Side-chain changes in a minibinder designed against a bacterial ThiS family protein

Target, a bacterial ThiS family protein or one domain of it: MLGRNERMVVNVRLFGILAILAGERMVAFEMESGATLGDVITGLGKRFGREFVDRIFRIPGEMHSYCQVFVNDAQVNDLDVELKCNGSPAEVGIILLMASEGG

Starting design, a 91-residue minibinder: MKLTLAEELRREREAKKMSIRYIRKVLKAKSKKEVKKIQIDLFKEMLKKEVTDKEMQYLNSFNVAYVEFKDKNESVDKFKKAASKILKKLQ

The two are predicted to dock like this:
Amino acid sequence: MLGRNERMVVNVRLFGILAILAGERMVAFEMESGATLGDVITGLGKRFGREFVDRIFRIPGEMHSYCQVFVNDAQVNDLDVELKCNGSPAEVGIILLMASEGG
Amino acid sequence: MKLTLAEELRREREAKKMSIRYIRKVLKAKSKKEVKKIQIDLFKEMLKKEVTDKEMQYLNSFNVAYVEFKDKNESVDKFKKAASKILKKLQ
């Protein structure tokens, strides 16, 4: 899709400890069309470091159950979900709930 | 973005009211689909209002109970019992 291989803007809203670790509550990425949620989280890790990513993942490739992620108002829990942009930025919200002892 | 103490306390009271409002909606729900819709609406409101860590203390128990309900595929009645207990602690 050379003529349609467009960059998309992804806006990420961070809450709680994630916003504190990032020092920002809103982060924007410019990404290739077809980018996935996993690609966004990788970008967050490159920007904010390992401690940030470690709060999202229980183990590599598996998000904590207490990490709630929304893509365009839909709750998602699959890193392979493709972000879709219909003329406006894709919106990603990440809420990390306070984990109780033992999960 | 620093808030005054008065603003923090006001926002905490509003977060408590938000939690109570959504718990009461869940207590009226009859299906898992209704519960999921209500919870999605709560998360969206939390995102829109930029809920802080201090405000989270009033929402967290209910949100964690929802995660348990969803992850363990619990019945609506079991989730409503947990929600009711949380409601009593908030009041």
């Amino acid at each position: 899709m050379l003529g349609r291989n467009e960059r998309m803007v992804v806006n990420v809203r961070l809450f709680g400890i994630l916003a504190i670790l990032a020092g920002e509550r809103m982060v924007a990425f410019e990404m290739e069309s077809g980018a996935t949620l996993g690609d966004v989280i990788t970008g967050l890790g490159k920007r904010f470091g390992r401690e940030f990513v470690d709060r999202i993942f229980r183990i590599p490739g598996e998000m904590h159950s207490y990490c709630q992620v929304f893509v365009n108002d839909a709750q998602v829990n699959d890193l392979d979900v493709e972000l879709k942009c219909n003329g406006s930025p894709a919106e990603v919200g990440i809420i990390l709930l306070m984990a109780s002892e033992g999960g | 973005m620093k808030l005054t103490l008065a603003e923090e306390l006001r926002r905490e009271r509003e977060a408590k009211k938000m939690s109570i409002r959504y718990i009461r909606k869940v207590l009226k729900a009859k299906s898992k689909k209704e519960v999921k819709k209500i919870q999605i609406d709560l998360f969206k409101e939390m995102l829109k209002k930029e809920v802080t860590d201090k405000e989270m203390q009033y929402l967290n128990s209910f949100n964690v109970a929802y995660v348990e309900f969803k992850d363990k595929n619990e019945s609506v009645d079991k989730f409503k019992k947990a929600a009711s207990k949380i409601l009593k602690k908030l009041q």

The target site comprised strand residues Arg13, Phe15, Met26, Gln68, Phe70, Gly93 and Ile95, helical residues Ile17 and Ile20, and loop residues Gly16, Arg25, Ser65, Tyr66, Asp73, Gln75, Leu97, Met98 and Gly103. All structures and effects on binding were computed with a model, and none was measured.

Each variant was made from, and compared with, the best design up to that point, called the reference. The first reference was the starting design, which could not be placed reliably on the target. Every change was made in the binder, and the contact partners named belong to the target.

Variant 1. Glu68Trp put a large aromatic ring in place of an acidic side chain in helix 3, whose contacts in the reference were undefined. The variant was predicted to be about as effective a binder as the reference, and the change was not kept. Its position on the target remained uncertain, so no partner could be assigned to the tryptophan.

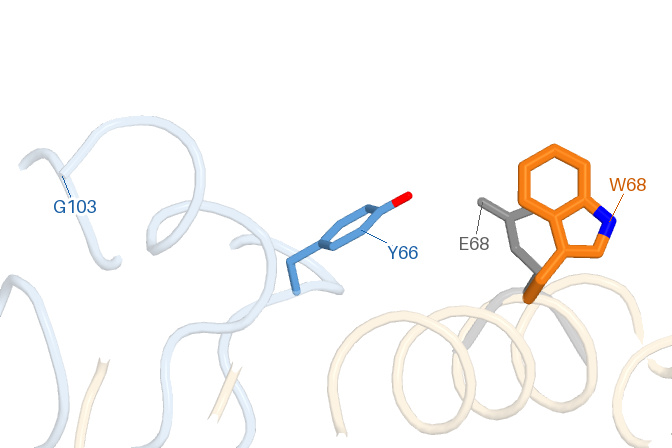
Glu68Trp with target Tyr66 and Gly103, showing the old side chain in gray, the new one in orange and target residues in blue, as in the other close-ups. These views use one predicted model apiece and draw its polar contacts as dashes; the text follows the consensus of the predictions, so the two can differ.

Variant 2. Asp71His exchanged a carboxylate in helix 3, also without an established partner, for an imidazole. In the model, the change seemed not to matter for binding, and the reference stood. The binder still lacked a dependable placement, leaving open what either side chain might do at an interface.

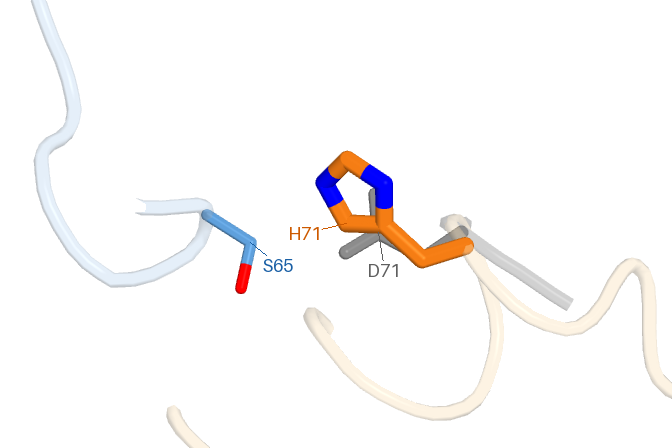
Asp71His with target Ser65.

Variant 3. Ile40Leu + Val64Ile made two conservative hydrophobic changes, in helices 2 and 3 respectively, at positions with no defined contacts. The pair was judged neutral for predicted binding and was not retained. Leu40 grazed Phe70, while Ile64 lay against Tyr66, Leu97 and Met98. These nonpolar partners suit an aliphatic side chain, but the contacts brought no evident advantage.

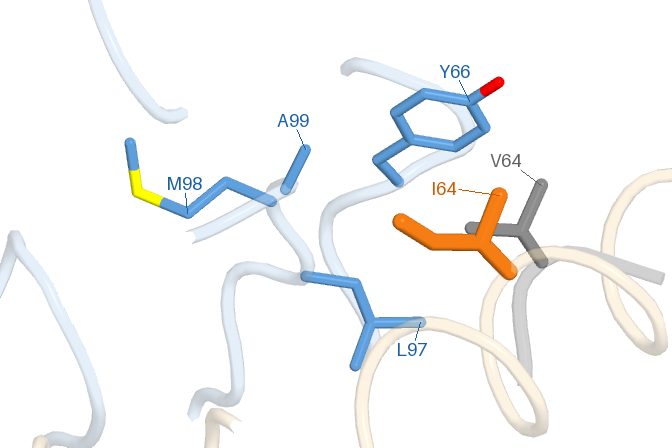
Val64Ile with target Tyr66, Leu97, Met98 and Ala99.

Variant 4. Lys70Phe replaced a flexible, positively charged side chain in helix 3, of unknown contacts, with a hydrophobic ring. Bearing this change, the binder was predicted to bind less strongly, and it was set aside. No reliable complex emerged from which to explain the loss.

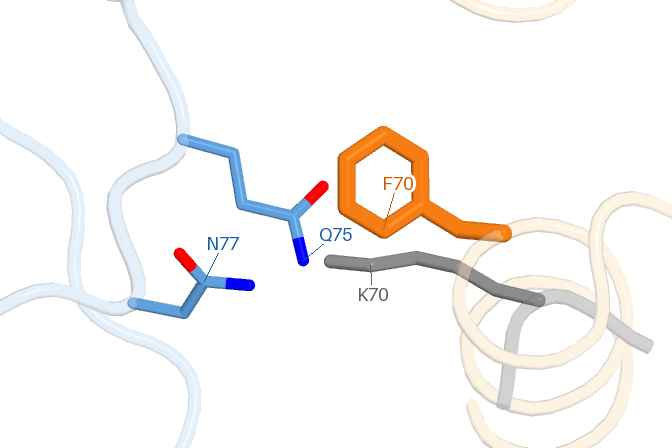
Lys70Phe with target Gln75 and Asn77.

Variant 5. Phe43Asn substituted a small polar amide for an aromatic residue in helix 2 that had no assigned partners. Overall, computed binding was essentially unaffected, and the reference remained. Because neither design had a settled position on the target, the comparison said little about the value of the ring in a formed interface.

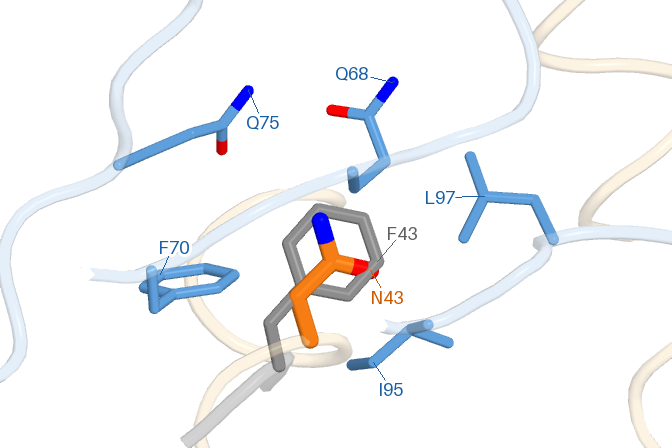
Phe43Asn with target Gln68, Phe70, Gln75, Ile95 and Leu97.

Variant 6. Val67Pro placed a proline in helix 3, where the contacts of the valine were unresolved. The variant was a weaker predicted binder than the reference and was dropped. Its placement was also unresolved. Proline lacks the amide hydrogen needed for helical hydrogen bonding, so distortion of the helix may have contributed.

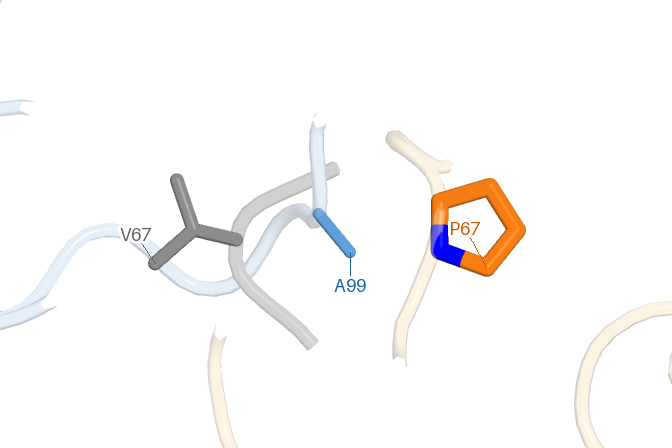
Val67Pro with target Ala99, the old binder being superimposed on the new pose.

Variant 7. Met46Gln exchanged a hydrophobic side chain in helix 2, with no known target contact, for a polar one of similar length. The change seemed to hurt modelled binding and was not adopted. The position may prefer a nonpolar residue, although no trustworthy contacts were available to support this.

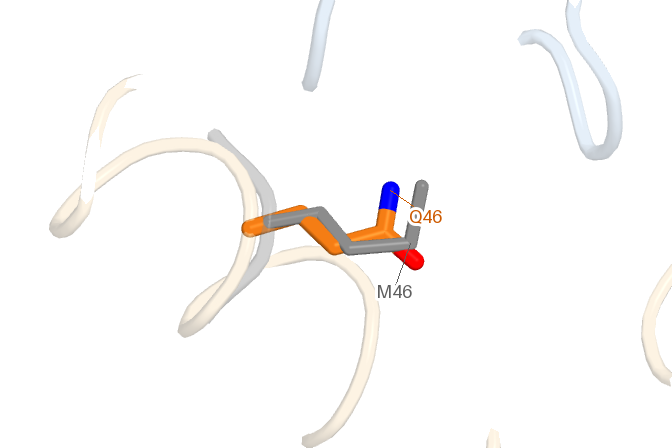
Met46Gln, with the old binder superimposed on the new pose and no target residue near enough to be drawn.

Variant 8. Val67Met returned to the helix 3 valine, still without defined partners, and introduced a longer, unbranched side chain. It counted as a loss for predicted binding and was discarded. The complex again remained ill defined. Since methionine is well suited to helices, helix disruption could not account for both results at this position, and the compact shape of valine may have mattered.

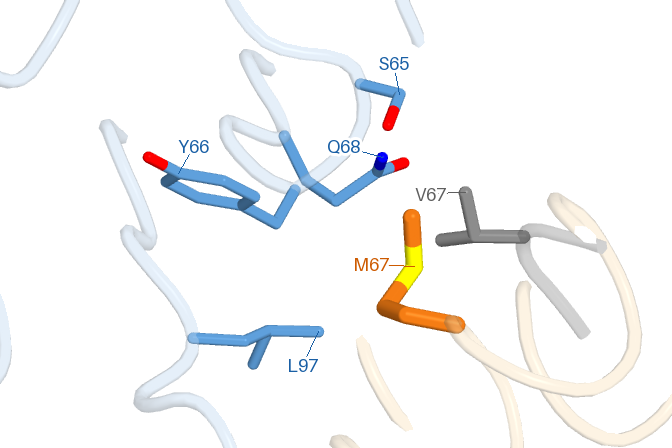
Val67Met with target Ser65, Tyr66, Gln68 and Leu97.

Variant 9. Lys44Phe + Gln57Met made two polar positions hydrophobic, one in helix 2 and one in helix 3, neither with an established contact. With these changes, the binder was expected to bind less strongly, and the starting design remained the reference. No dependable placement was found, and the loss could not be traced to either change alone.

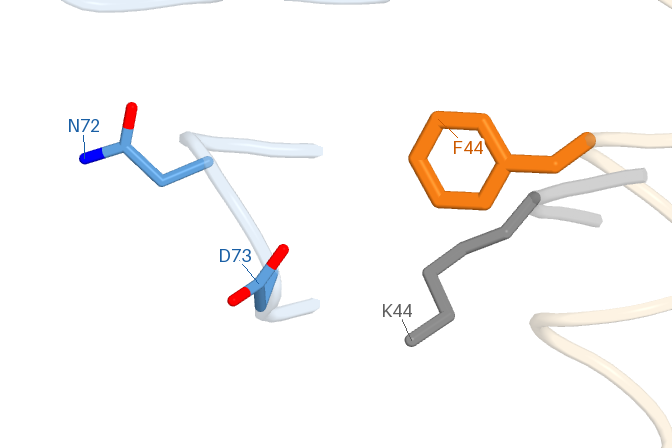
Lys44Phe with target Asn72 and Asp73.

Variant 10. Met46Ile + Glu50Trp introduced a β-branched side chain in helix 2 and an indole in the following loop, where neither original residue had defined contacts. The net result was improved predicted binding, and the variant became the reference. The binder now took up a defined position, with Ile46 against Phe15 and Ile95. Trp50 lay against Arg13, Arg25 and Met26, and its backbone formed a hydrogen bond with Arg25. An indole can stack against arginine side chains and cover a methionine, while isoleucine suits the nonpolar strand residues. Either change, or both, could have produced the gain.

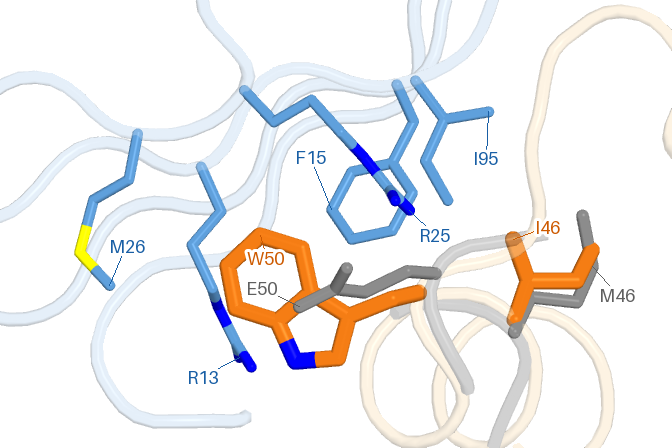
Met46Ile + Glu50Trp with target Arg13, Phe15, Arg25, Met26 and Ile95.

Variant 11. Thr52Tyr + Glu68Arg altered a loop threonine that brushed Arg25 and a helix 3 glutamate that was hydrogen-bonded to Tyr66. Relative to the new reference, the variant was predicted to be a weaker binder, and it was not kept. Tyr52 made fuller contact with Arg25, but Arg68 found no stable partner and Ile46 lost touch with Ile95. Losing a carboxylate that could accept a hydrogen bond from the tyrosine hydroxyl was a plausible cost, though the two changes were not separated.

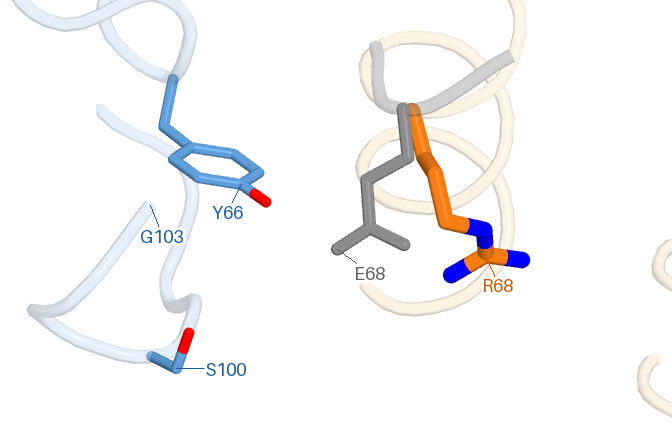
Glu68Arg with target Tyr66, Ser100 and Gly103.

Variant 12. Ile46Tyr put a phenolic ring at the helix 2 position that contacted Phe15 and Ile95. The change appeared to hurt computed binding severely and was rejected. The binder no longer had a reliable position on the target. The space beside these two hydrophobic residues may have been too confined for a long, rigid ring with a polar tip.

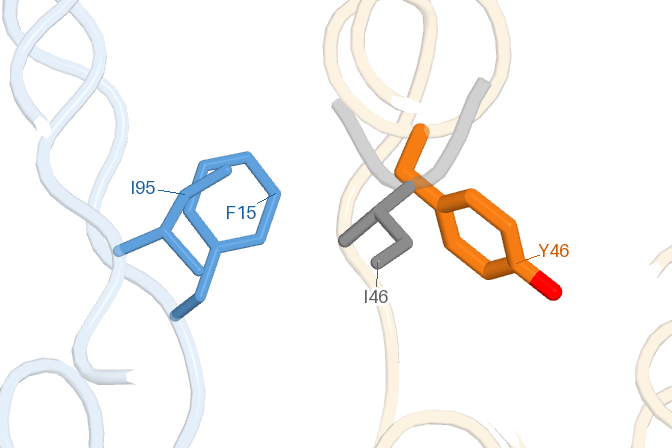
Ile46Tyr with target Phe15 and Ile95.

Variant 13. Phe43Leu + Trp50Tyr reduced the size of two aromatic residues. Phe43, in helix 2, had rested on Gln68, Phe70, Ile95 and Leu97, and the loop residue Trp50 on Arg13, Arg25 and Met26, with a backbone hydrogen bond to Arg25. The pair was judged a large loss for predicted binding, and the reference was unchanged. The defined binding mode disappeared. Smaller side chains probably covered one or both patches less well, but their individual effects were unknown.

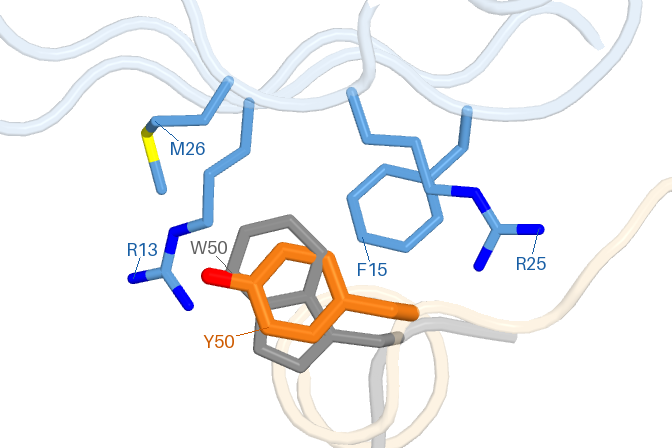
Trp50Tyr with target Arg13, Phe15, Arg25 and Met26.

Variant 14. Lys44Met + Asp71Arg changed a helix 2 lysine lying against Phe70 and Asp73, and a helix 3 aspartate hydrogen-bonded to Ser65. Carrying both changes, the binder was predicted to bind less strongly, and neither was retained. Met44 kept both neighbors but offered no positive charge to complement Asp73. Arg71 only skimmed Ser65, and Glu68 gained a packing contact with Tyr66. The missing charge, the missing hydrogen bond or both may have been responsible.

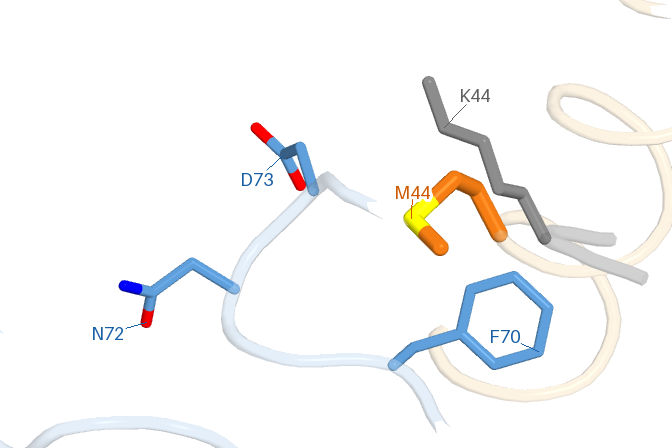
Lys44Met with target Phe70, Asn72 and Asp73.

Variant 15. Leu47Phe + Asp53His introduced two rings. Leu47, in helix 2, had contacted Phe15, Phe70, Gly93 and Ile95, and Asp53, in helix 3, had contacted Gly16 and Ile20. On balance, modelled binding was about the same, and the pair was not carried forward. Phe47 kept Phe15 and Gly93 and gained Arg13, including a hydrogen bond from the binder backbone, but gave up Phe70 and Ile95. His53 added Ile17 to the earlier contacts. Gains and losses may have cancelled.

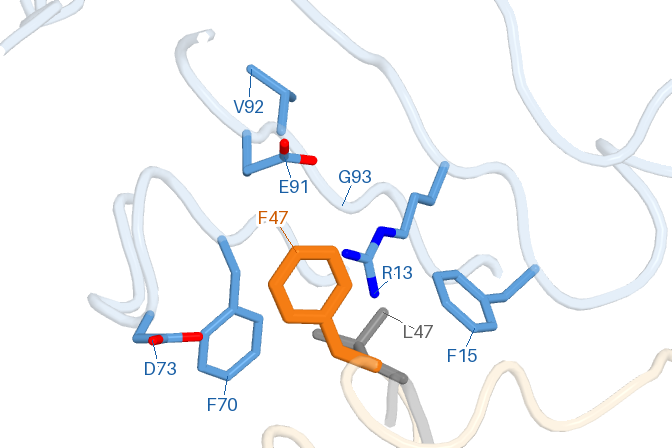
Leu47Phe with target Arg13, Phe15, Phe70 and Gly93 among the surrounding residues.

Variant 16. Leu47Met replaced the branched helix 2 side chain facing Phe15, Phe70, Gly93 and Ile95 with an unbranched one. The variant was predicted to be a much stronger binder and became the reference. Met47 retained all four partners and its backbone formed a hydrogen bond with Arg13, although Ile46 lost its contact with Ile95. Leucine had provided the packing and phenylalanine the hydrogen bond, but only methionine combined the two in full. Its flexibility probably let it follow the surface over Gly93 while the backbone approached Arg13.

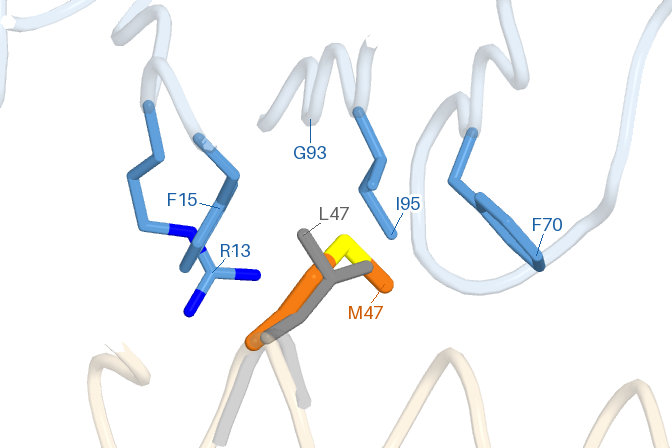
Leu47Met with target Arg13, Phe15, Phe70, Gly93 and Ile95.

Variant 17. Asn60Trp introduced an indole in helix 3, where the asparagine had lain against Met98 and formed a hydrogen bond with its backbone. In the model, the change seemed to damage binding greatly, and it was discarded. The binder could no longer be placed with any certainty. A small amide is well suited to pairing with exposed loop backbone, and the bulky ring probably both removed that bond and crowded the loop.

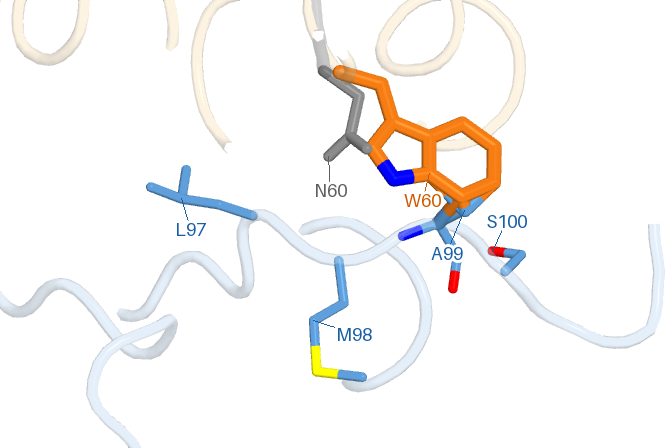
Asn60Trp with target Leu97, Met98, Ala99 and Ser100.

Variant 18. Ile46Leu moved the branch point of a helix 2 side chain whose one remaining target contact was Phe15. This proved a major loss for predicted binding, and isoleucine was retained. As with tyrosine, the defined placement was lost. Leucine matches isoleucine in size and hydrophobicity, which suggested a requirement for the β-branched shape, perhaps in packing within the binder as well. The single target contact did not explain so large an effect.

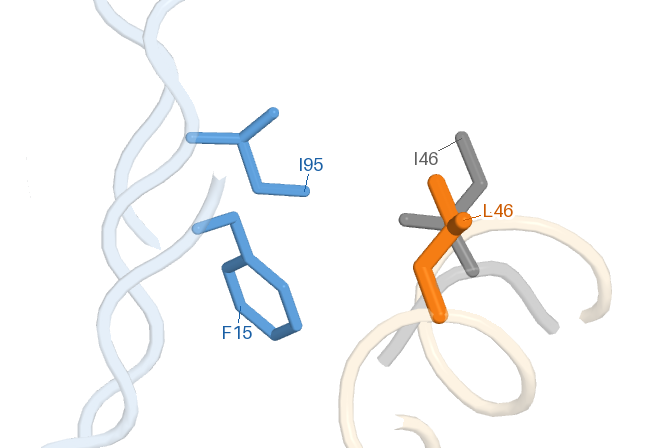
Ile46Leu with target Phe15 and Ile95.

Variant 19. Asp53Tyr replaced the helix 3 aspartate, which in this reference touched Gly16 and Ile20 and was hydrogen-bonded to the backbone of Ile17. Bearing this change, the binder was predicted to bind more strongly, and it became the reference. Tyr53 gave up the hydrogen bond but lay against Gly16, Ile17, Ile20 and Met98. A broad ring probably suited this largely nonpolar patch better than a carboxylate, and it reached Met98, which the smaller histidine in variant 15 had not.

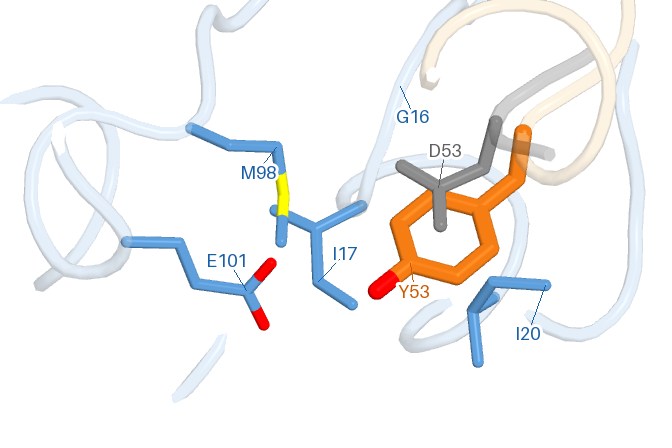
Asp53Tyr with target Gly16, Ile17, Ile20, Met98 and Glu101.

The best design overall was variant 19, which carried Met46Ile + Leu47Met + Glu50Trp + Asp53Tyr. Its predicted binding was far better than that of the starting design, and its interface was modelled with confidence.

Final design: MKLTLAEELRREREAKKMSIRYIRKVLKAKSKKEVKKIQIDLFKEIMKKWVTYKEMQYLNSFNVAYVEFKDKNESVDKFKKAASKILKKLQ

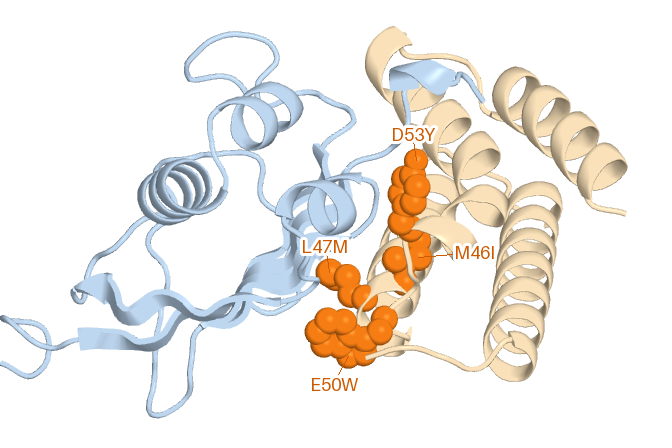
The whole final complex, with the target in pale blue, the binder in pale orange and side chains that differ from the starting design as orange spheres.

The predictions favored a binder that covered the target's hydrophobic strand surface with closely fitted side chains. Binder position 47 was best served by a flexible methionine, spanning Phe15, Phe70, Gly93 and Ile95 with a backbone hydrogen bond to Arg13. Around it, the favored design placed three aromatic residues: Phe43 on target Gln68, Phe70 and Ile95, Trp50 on Arg13, Phe15, Arg25 and Met26, and Tyr53 on Gly16, Ile17, Ile20 and Met98. Of these, only the tyrosine had its benefit shown by a single change. Binder position 46 called for isoleucine, even though it was not among the main contacts of the final complex.

Along the target's loops, the predictions favored keeping the binder's polar partners: Asn60 for the Met98 backbone and, on evidence from paired changes, Glu68 for Tyr66, Asp71 for Ser65 and Lys44 beside Asp73. Binder Asn63 against Leu97, Val64 against Tyr66, and Val67 against Ser65 and Tyr66 completed the interface.

The changes most strongly disfavored in the models were leucine or tyrosine at binder position 46, tryptophan at 60, and shrinking the aromatics at 43 and 50 together. Variants that turned the acids at 68 or 71 into arginine also fared worse, as did proline or methionine at 67 in the starting design. Added hydrophobic bulk was therefore no general route to better predicted binding, and it appeared to help only where its shape matched the target surface.